# Shaping a nanobody against a Mesonia receiver domain

The starting design was a 116-residue nanobody with no reliably predicted position on its target, a response regulator receiver domain-containing protein from Mesonia. All structures and outcomes described here came from computational prediction, and real binding may differ.

Starting nanobody: QLQLVESGGGLVQAGGSLRLSCTASGSTDFMGWFRQGPGKEREFVAVIDVEDGDTYYVDSVKGRFTISRDNAKNTLYLQMNSLKSEDTAVYYCAANDDEEGGFYYWGKGTRVTVSS

Target, possibly a single domain of the full protein: MKICIIDDDKIYQLLMRKLISKIDANITVKVFCNGEDAFNFYKENTCTSEIILLDINMPKMNGWKFLDNIEEKKFKNSKIYLTTSSIAYSDKEKAKKYSIIEDYLVKPLTKEKIRELIKPYII

Each variant was made from the best design so far, the baseline, and compared with it. Numbering runs sequentially along each chain, without an antibody scheme.

## Asp98Tyr and Glu100Leu

The first variant replaced acidic Asp98 and Glu100 in the binder's third hypervariable loop with tyrosine and leucine. Neither original residue had assignable contacts. The pair was computed to be neutral. The binder still could not be placed, so the starting design remained the baseline.

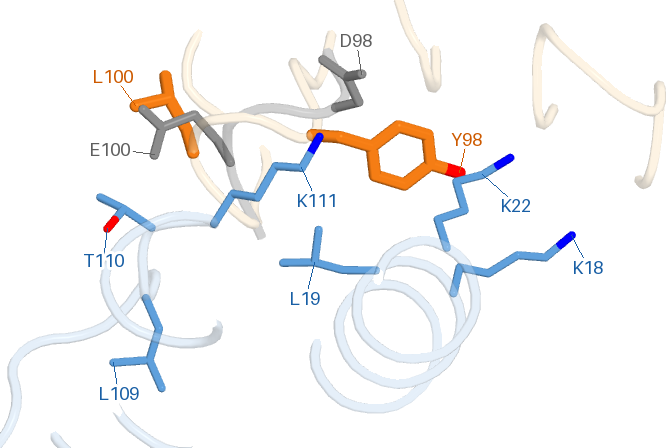
Asp98Tyr and Glu100Leu, with old side chains in gray, new ones in orange, and target Lys18, Leu19, Lys22 and Leu109 to Lys111 in blue. Here and below, any dashes link polar atoms that lie close in one sampled model; a bond that most other predictions lack is treated as absent in the text.

## Tyr56Ile

Binder Tyr56, also without a defined partner, became a branched isoleucine. This made no appreciable difference to the prediction. The binder's position stayed uncertain, and the mutation was dropped.

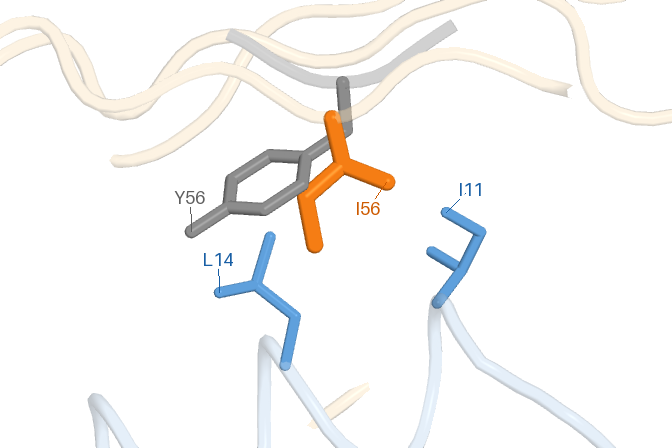
Tyr56Ile with target Ile11 and Leu14.

## Gly102Val

Valine replaced binder Gly102, a loop residue with no established contacts. The mutation was computed to be favorable and became part of the baseline. The nanobody now adopted a defined pose, with Val102 against target Leu15. Adding a side chain and removing glycine's flexibility may both have helped the loop settle.

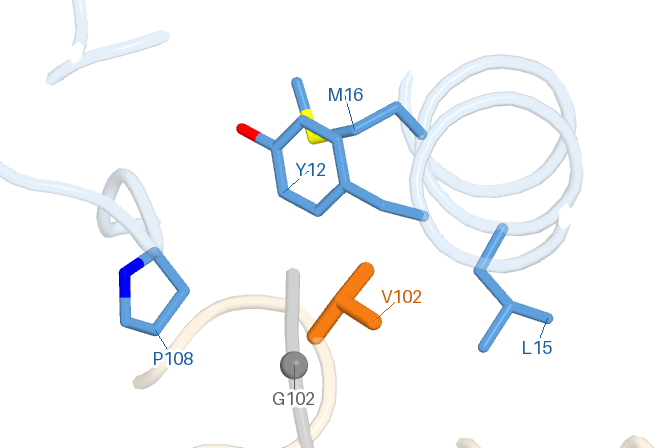
Gly102Val with target Tyr12, Leu15, Met16 and Pro108.

## Phe30Tyr

Binder Phe30 lay against target Leu15, Lys18 and Lys22, and tyrosine added a hydroxyl to its ring. That addition was computed to be strongly unfavorable. The pose became uncertain, perhaps because a polar group was costly to bury among a leucine and the hydrocarbon stems of lysines. Phenylalanine stayed.

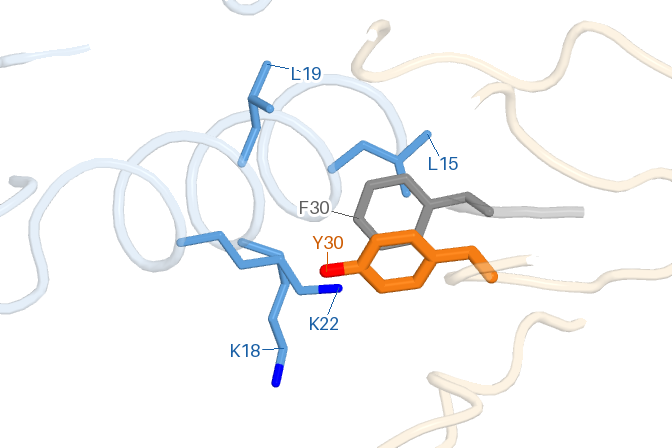
Phe30Tyr with target Leu15, Lys18, Leu19 and Lys22.

## Asp54Trp and Tyr104Val

Binder Asp54, salt-bridged to target Lys18, became tryptophan, while Tyr104, resting on target Pro108, became valine. Together they were computed to be unfavorable, and neither was kept.

Trp54 met target Leu14 and Lys18, while Val104 found no lasting partner and binder Val102 reached target Pro108. Binder Phe30 and Tyr56 lost target Lys22 and Lys18, respectively, and binder Gly101 lost its backbone hydrogen bond to target Leu109. The new packing apparently did not repay these losses.

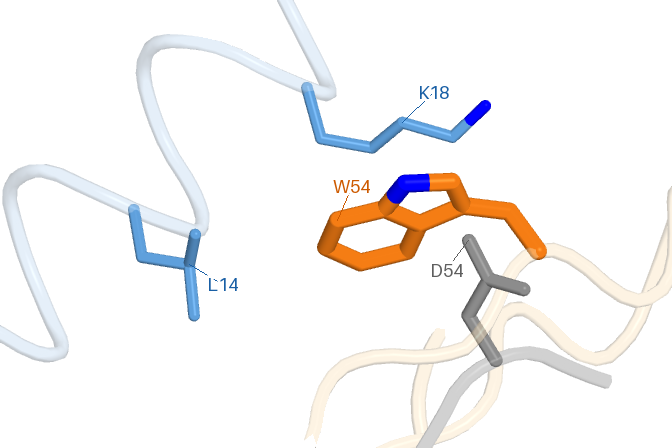
Asp54Trp with target Leu14 and Lys18.

## Asn96Lys and Asp98Ile

Binder Asn96 and Asp98, which only grazed target Lys111, became lysine and isoleucine. The computed effect was strongly unfavorable, so the baseline stood. No dependable pose remained. Adding a positive charge and removing a negative one near a target lysine may have caused repulsion, though a disturbed loop shape was also plausible.

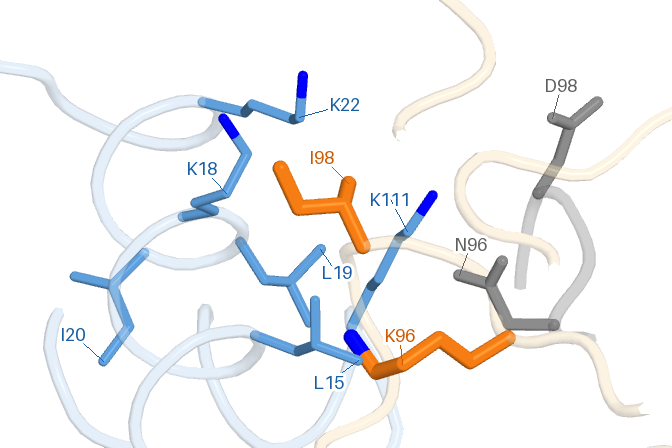
Asn96Lys and Asp98Ile, overlaid on the earlier pose, with target Leu15, Lys18, Leu19, Ile20, Lys22 and Lys111.

## Asn96Gln

Glutamine kept the amide of binder Asn96 but lengthened the side chain that brushed target Lys111. It was computed to be strongly unfavorable and was discarded. The binder lost its defined placement, which so faint a contact did not explain. Both replacements at this position were longer than asparagine, suggesting limited room at the loop's base.

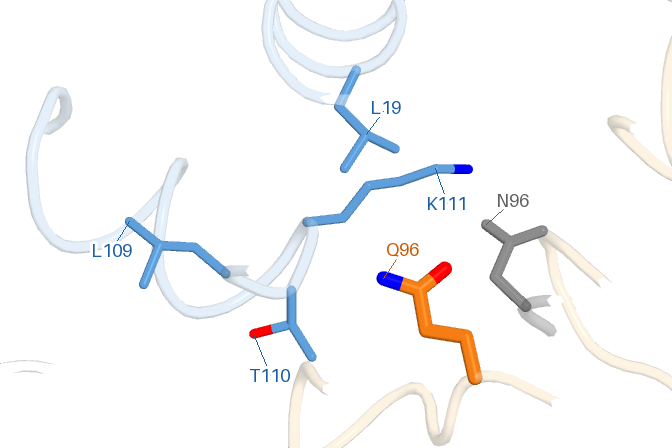
Asn96Gln with target Leu19, Leu109, Thr110 and Lys111.

## Gly101Trp

The backbone of binder Gly101 was hydrogen-bonded to that of target Leu109. Putting tryptophan there was computed to be unfavorable, and glycine stayed. The variant had no reliable pose, possibly because the bulky indole could not fit where the backbones approached so closely.

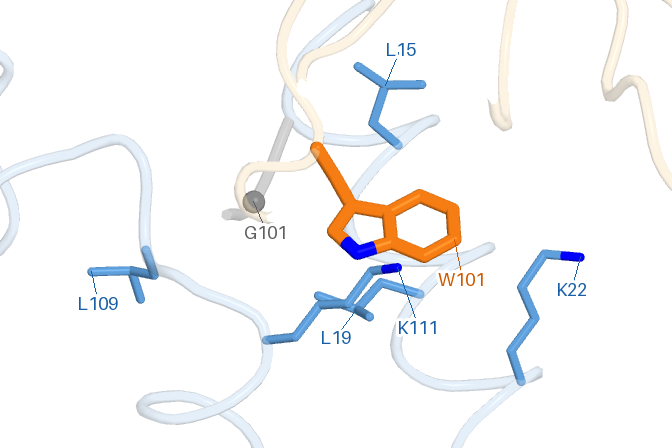
Gly101Trp with target Leu15, Leu19, Lys22, Leu109 and Lys111.

## Val47Lys and Glu100Asp

Lysine replaced binder Val47, which contacted target Leu15, and aspartate replaced Glu100, which skimmed target Thr110 and Lys111. This combination came out strongly unfavorable in the computation and was set aside. The binder could no longer be placed with confidence. A charge beside the target leucine was a plausible cause, but neither mutation was tested alone.

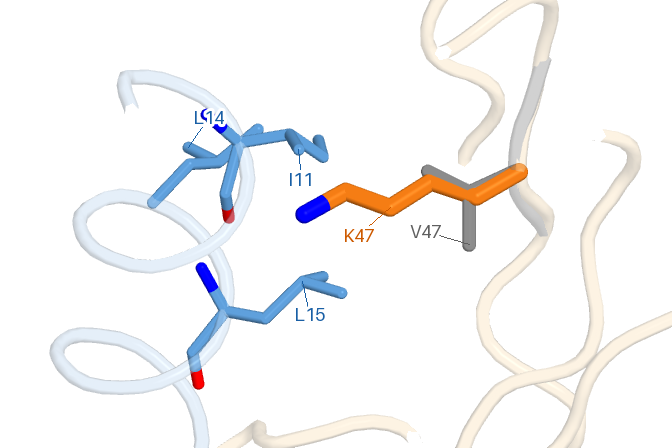
Val47Lys, overlaid on the earlier pose, with target Ile11, Leu14 and Leu15.

## Glu99Arg and Tyr104Asn

Binder Glu99 shared a backbone hydrogen bond with target Lys111, and Tyr104 leaned on target Pro108. Changing them to arginine and asparagine was computed to be unfavorable, leaving the baseline intact. The pose was unresolved. Repulsion between arginine and the target lysine, loss of the ring against proline, or both could have contributed.

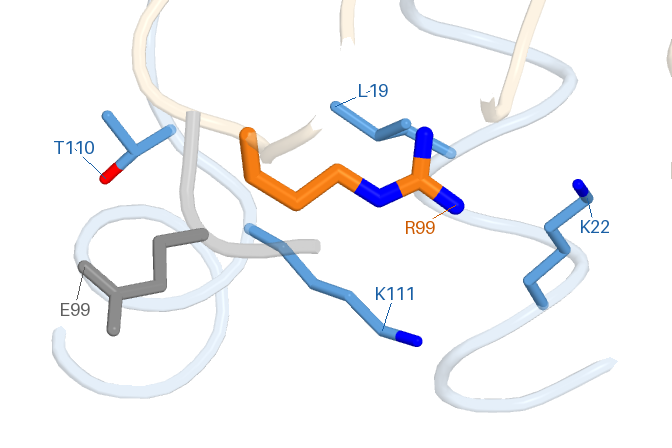
Glu99Arg with target Leu19, Lys22, Thr110 and Lys111.

## Gly101Pro

Binder Gly101, the backbone partner of target Leu109, next became proline. The computed outcome was essentially unchanged, and proline was not adopted.

Pro101 nestled among target Tyr12, Leu15, Met16, Leu19 and Pro108, but the hydrogen bond disappeared, consistent with proline's lack of a backbone NH. Binder Val102 moved from target Leu15 to Pro108, and binder Phe103 gained target Ile11. Binder Asp29 lost its salt bridge to target Lys111, and Phe30 left target Lys22. Hydrophobic gains seemed to roughly cancel the losses.

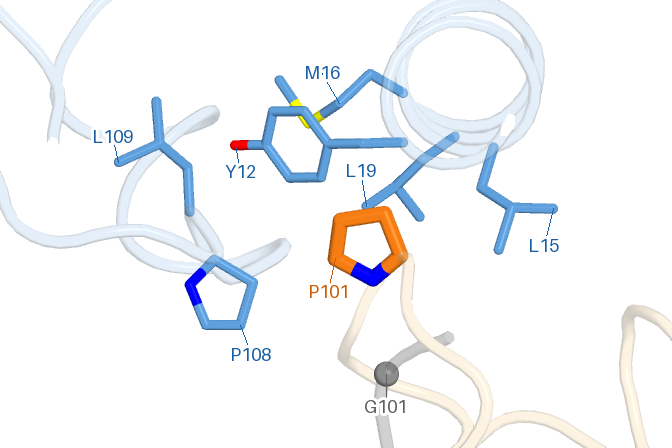
Gly101Pro, with the old binder overlaid on the new pose, and target Tyr12, Leu15, Met16, Leu19, Pro108 and Leu109.

## Asp49Leu and Phe103Arg

Binder Asp49 lay against target Lys18 and formed salt bridges with it and Lys22, while Phe103 touched target Leu15. They became leucine and arginine, respectively. The variant was computed to be strongly unfavorable and was dropped. No clear pose survived. Either mismatch could have been responsible: a nonpolar residue facing lysines, or a charged one facing leucine.

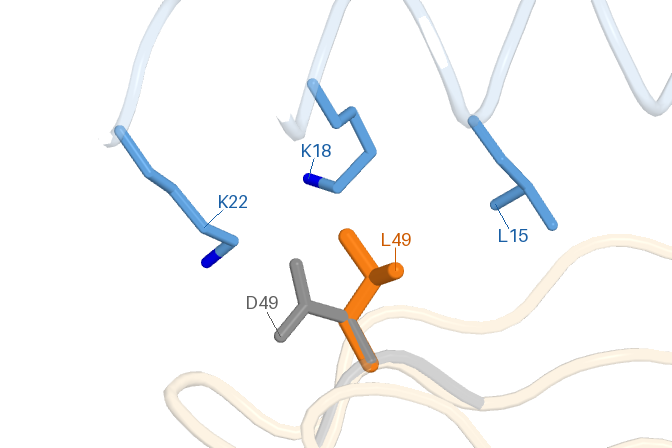
Asp49Leu, overlaid on the earlier pose, with target Leu15, Lys18 and Lys22.

## Glu51Asp

Binder Glu51, salt-bridged to target Lys22, was shortened to aspartate. Computed to be favorable, this variant became the baseline. The salt bridge persisted, and binder Phe30 gained contact with target Leu19. The shorter acid may have held the same charge pairing with less flexibility while letting neighboring residues sit closer.

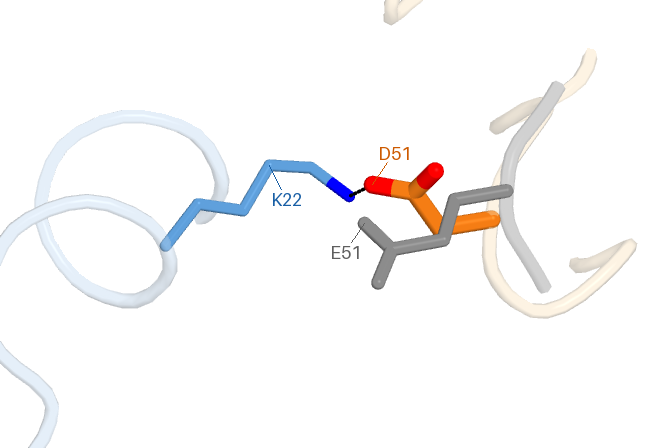
Glu51Asp with target Lys22.

## Glu100Ile and Gly101Ala

Isoleucine replaced binder Glu100, in glancing contact with target Thr110 and Lys111, and alanine replaced Gly101, hydrogen-bonded to target Leu109. The pair was computed to be favorable, and both were carried forward.

Ile100 rested on target Pro108 and Thr110. Ala101 reached target Tyr12, Leu15 and Met16 while keeping the backbone bond that proline had lost. The pose also shifted: binder Asp29 exchanged its salt bridge to target Lys111 for one to Lys22 and leaned on Lys18, while binder Phe30 moved from target Leu19 and Lys22 to Leu14. Extra nonpolar packing with intact backbone pairing probably helped, although the credit could not be divided between the mutations.

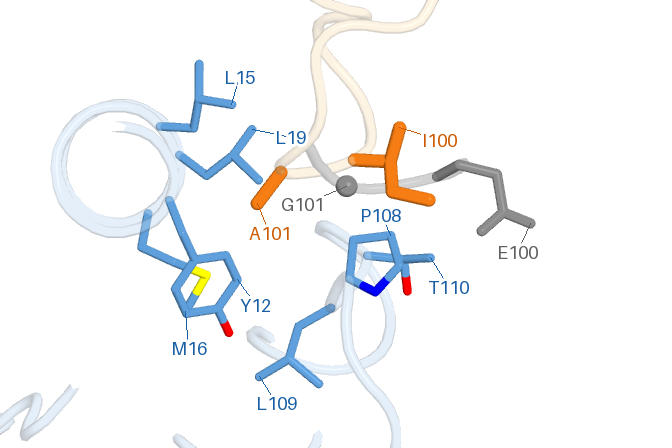
Glu100Ile and Gly101Ala with target Tyr12, Leu15, Met16, Leu19 and Pro108 to Thr110.

## Asp98Pro and Glu99Asp

Binder Asp98, at the fringe of target Leu19 and Lys111, became proline. Binder Glu99, which held target Lys111 through packing, a salt bridge and a backbone hydrogen bond, became aspartate. The result was computed to be neutral, and neither was retained.

Both positions kept their contacts, suggesting that either acid could serve at 99. Elsewhere, binder Asp51 picked up a salt bridge to target Lys22 relative to this baseline, while Ile100 lost target Thr110.

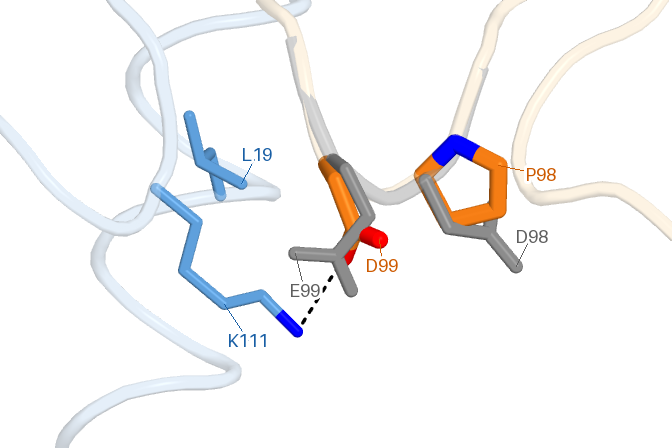
Asp98Pro and Glu99Asp with target Leu19 and Lys111.

## Tyr56Phe and Val102Thr

Binder Tyr56, against target Leu14, lost its hydroxyl to become phenylalanine. Binder Val102, now against target Pro108, gained one as threonine. The prediction hardly moved, and the baseline stayed. Both contacts persisted, suggesting that neither depended much on a hydroxyl's presence or absence.

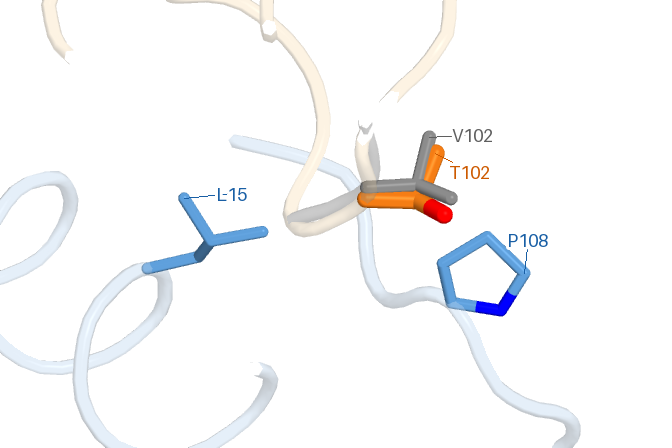
Val102Thr with target Leu15 and Pro108.

## Val102Arg

A long, positively charged arginine replaced binder Val102 beside target Pro108. This too was computed to be neutral, so valine remained. Arg102 kept the proline contact, probably through its hydrocarbon stem. The position appeared to benefit from having a side chain while tolerating quite different ones.

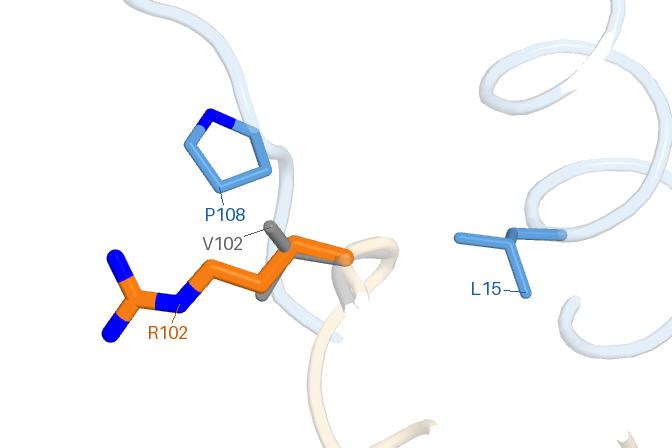
Val102Arg with target Leu15 and Pro108.

## Glu99Tyr

Binder Glu99 engaged target Lys111 through both backbone and side chain. Its replacement by tyrosine was computed to be strongly unfavorable, and glutamate stayed.

Tyr99 lay on target Leu19 and Lys22 instead. Binder Asp49 gained contacts with target Lys18 and Lys22 as Asp29 lost them, and binder Phe30 slid from target Leu14 to Leu19. Losing the anchor on target Lys111 likely cost more than this rearrangement recovered.

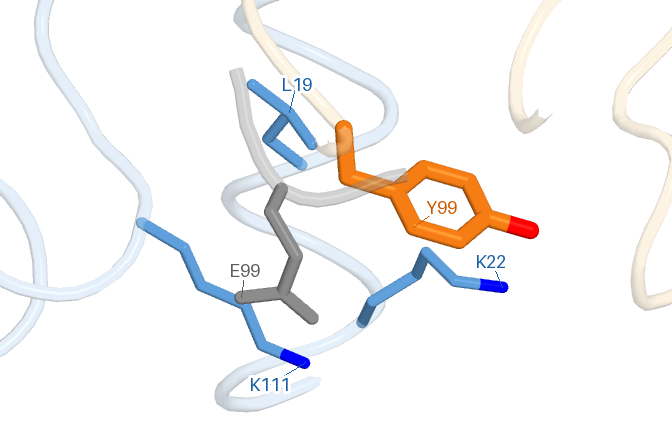
Glu99Tyr with target Leu19, Lys22 and Lys111.

## Val102Arg and Tyr104Gly

Binder Val102, on target Pro108, again became arginine, while Tyr104, by now without a persistent target contact, became glycine. This pairing was computed to be favorable and gave a new baseline.

Arg102 stayed on the proline, and Gly104 had no steady partner. Since arginine alone had been neutral, the gain pointed to Tyr104Gly, at least alongside Arg102. The contacts did not explain it, though glycine might have eased the loop's conformation. The earlier, unfavorable variants at 104 had carried other mutations and removed the tyrosine while it still touched the target.

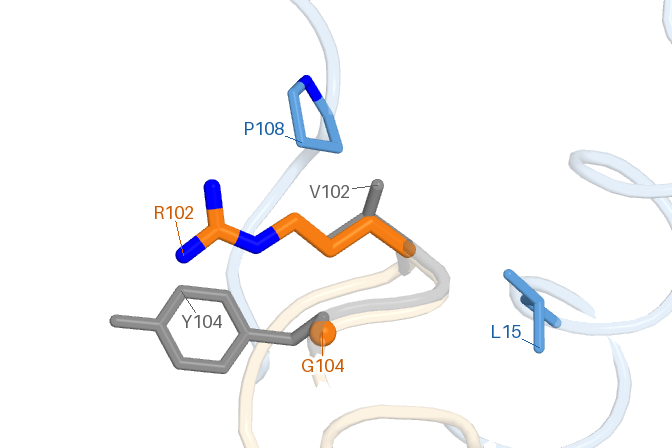
Val102Arg and Tyr104Gly with target Leu15 and Pro108.

## The resulting design

That last variant was the best overall, carrying Glu51Asp, Glu100Ile, Gly101Ala, Gly102Arg and Tyr104Gly. It was computed to be far more favorable than the start, with a confidently predicted interface.

Final nanobody: QLQLVESGGGLVQAGGSLRLSCTASGSTDFMGWFRQGPGKEREFVAVIDVDDGDTYYVDSVKGRFTISRDNAKNTLYLQMNSLKSEDTAVYYCAANDDEIARFGYWGKGTRVTVSS

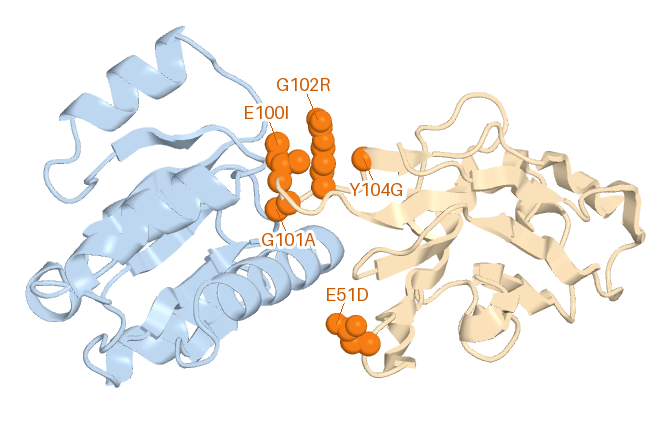
The whole final complex, with the target in pale blue, the binder in pale orange, and side chains that differ from the start as orange spheres.

## What the predictions favored

The predictions favored nonpolar cover for the target's helical patch of Ile11, Leu14 and Leu15. Binder Phe30, Phe44, Tyr56 and Phe103 supplied it in the final model, with compact Asn96 also against target Leu15. Short acids suited the neighboring lysines: binder Asp29 paired with target Lys22, and Asp49 and Asp51 ended up paired with target Lys18.

Along the target loop from Pro108 to Lys111, the favored binder made backbone hydrogen bonds through positions 99 and 101. It carried an acid at 99 for target Lys111, a hydrophobic residue at 100, and a small alanine at 101 reaching target Tyr12 and Met16. Binder position 102 accepted valine, threonine or arginine, and glycine was preferred at 104 in the final setting.

The predictions argued against a hydroxyl on binder Phe30, a longer residue at 96, tyrosine at 99 and a bulky ring at 101. Less directly, since the evidence came from paired mutations, they also argued against placing positive charges by target Leu15 or Lys111 and against removing the acids that met target Lys18 and Lys22.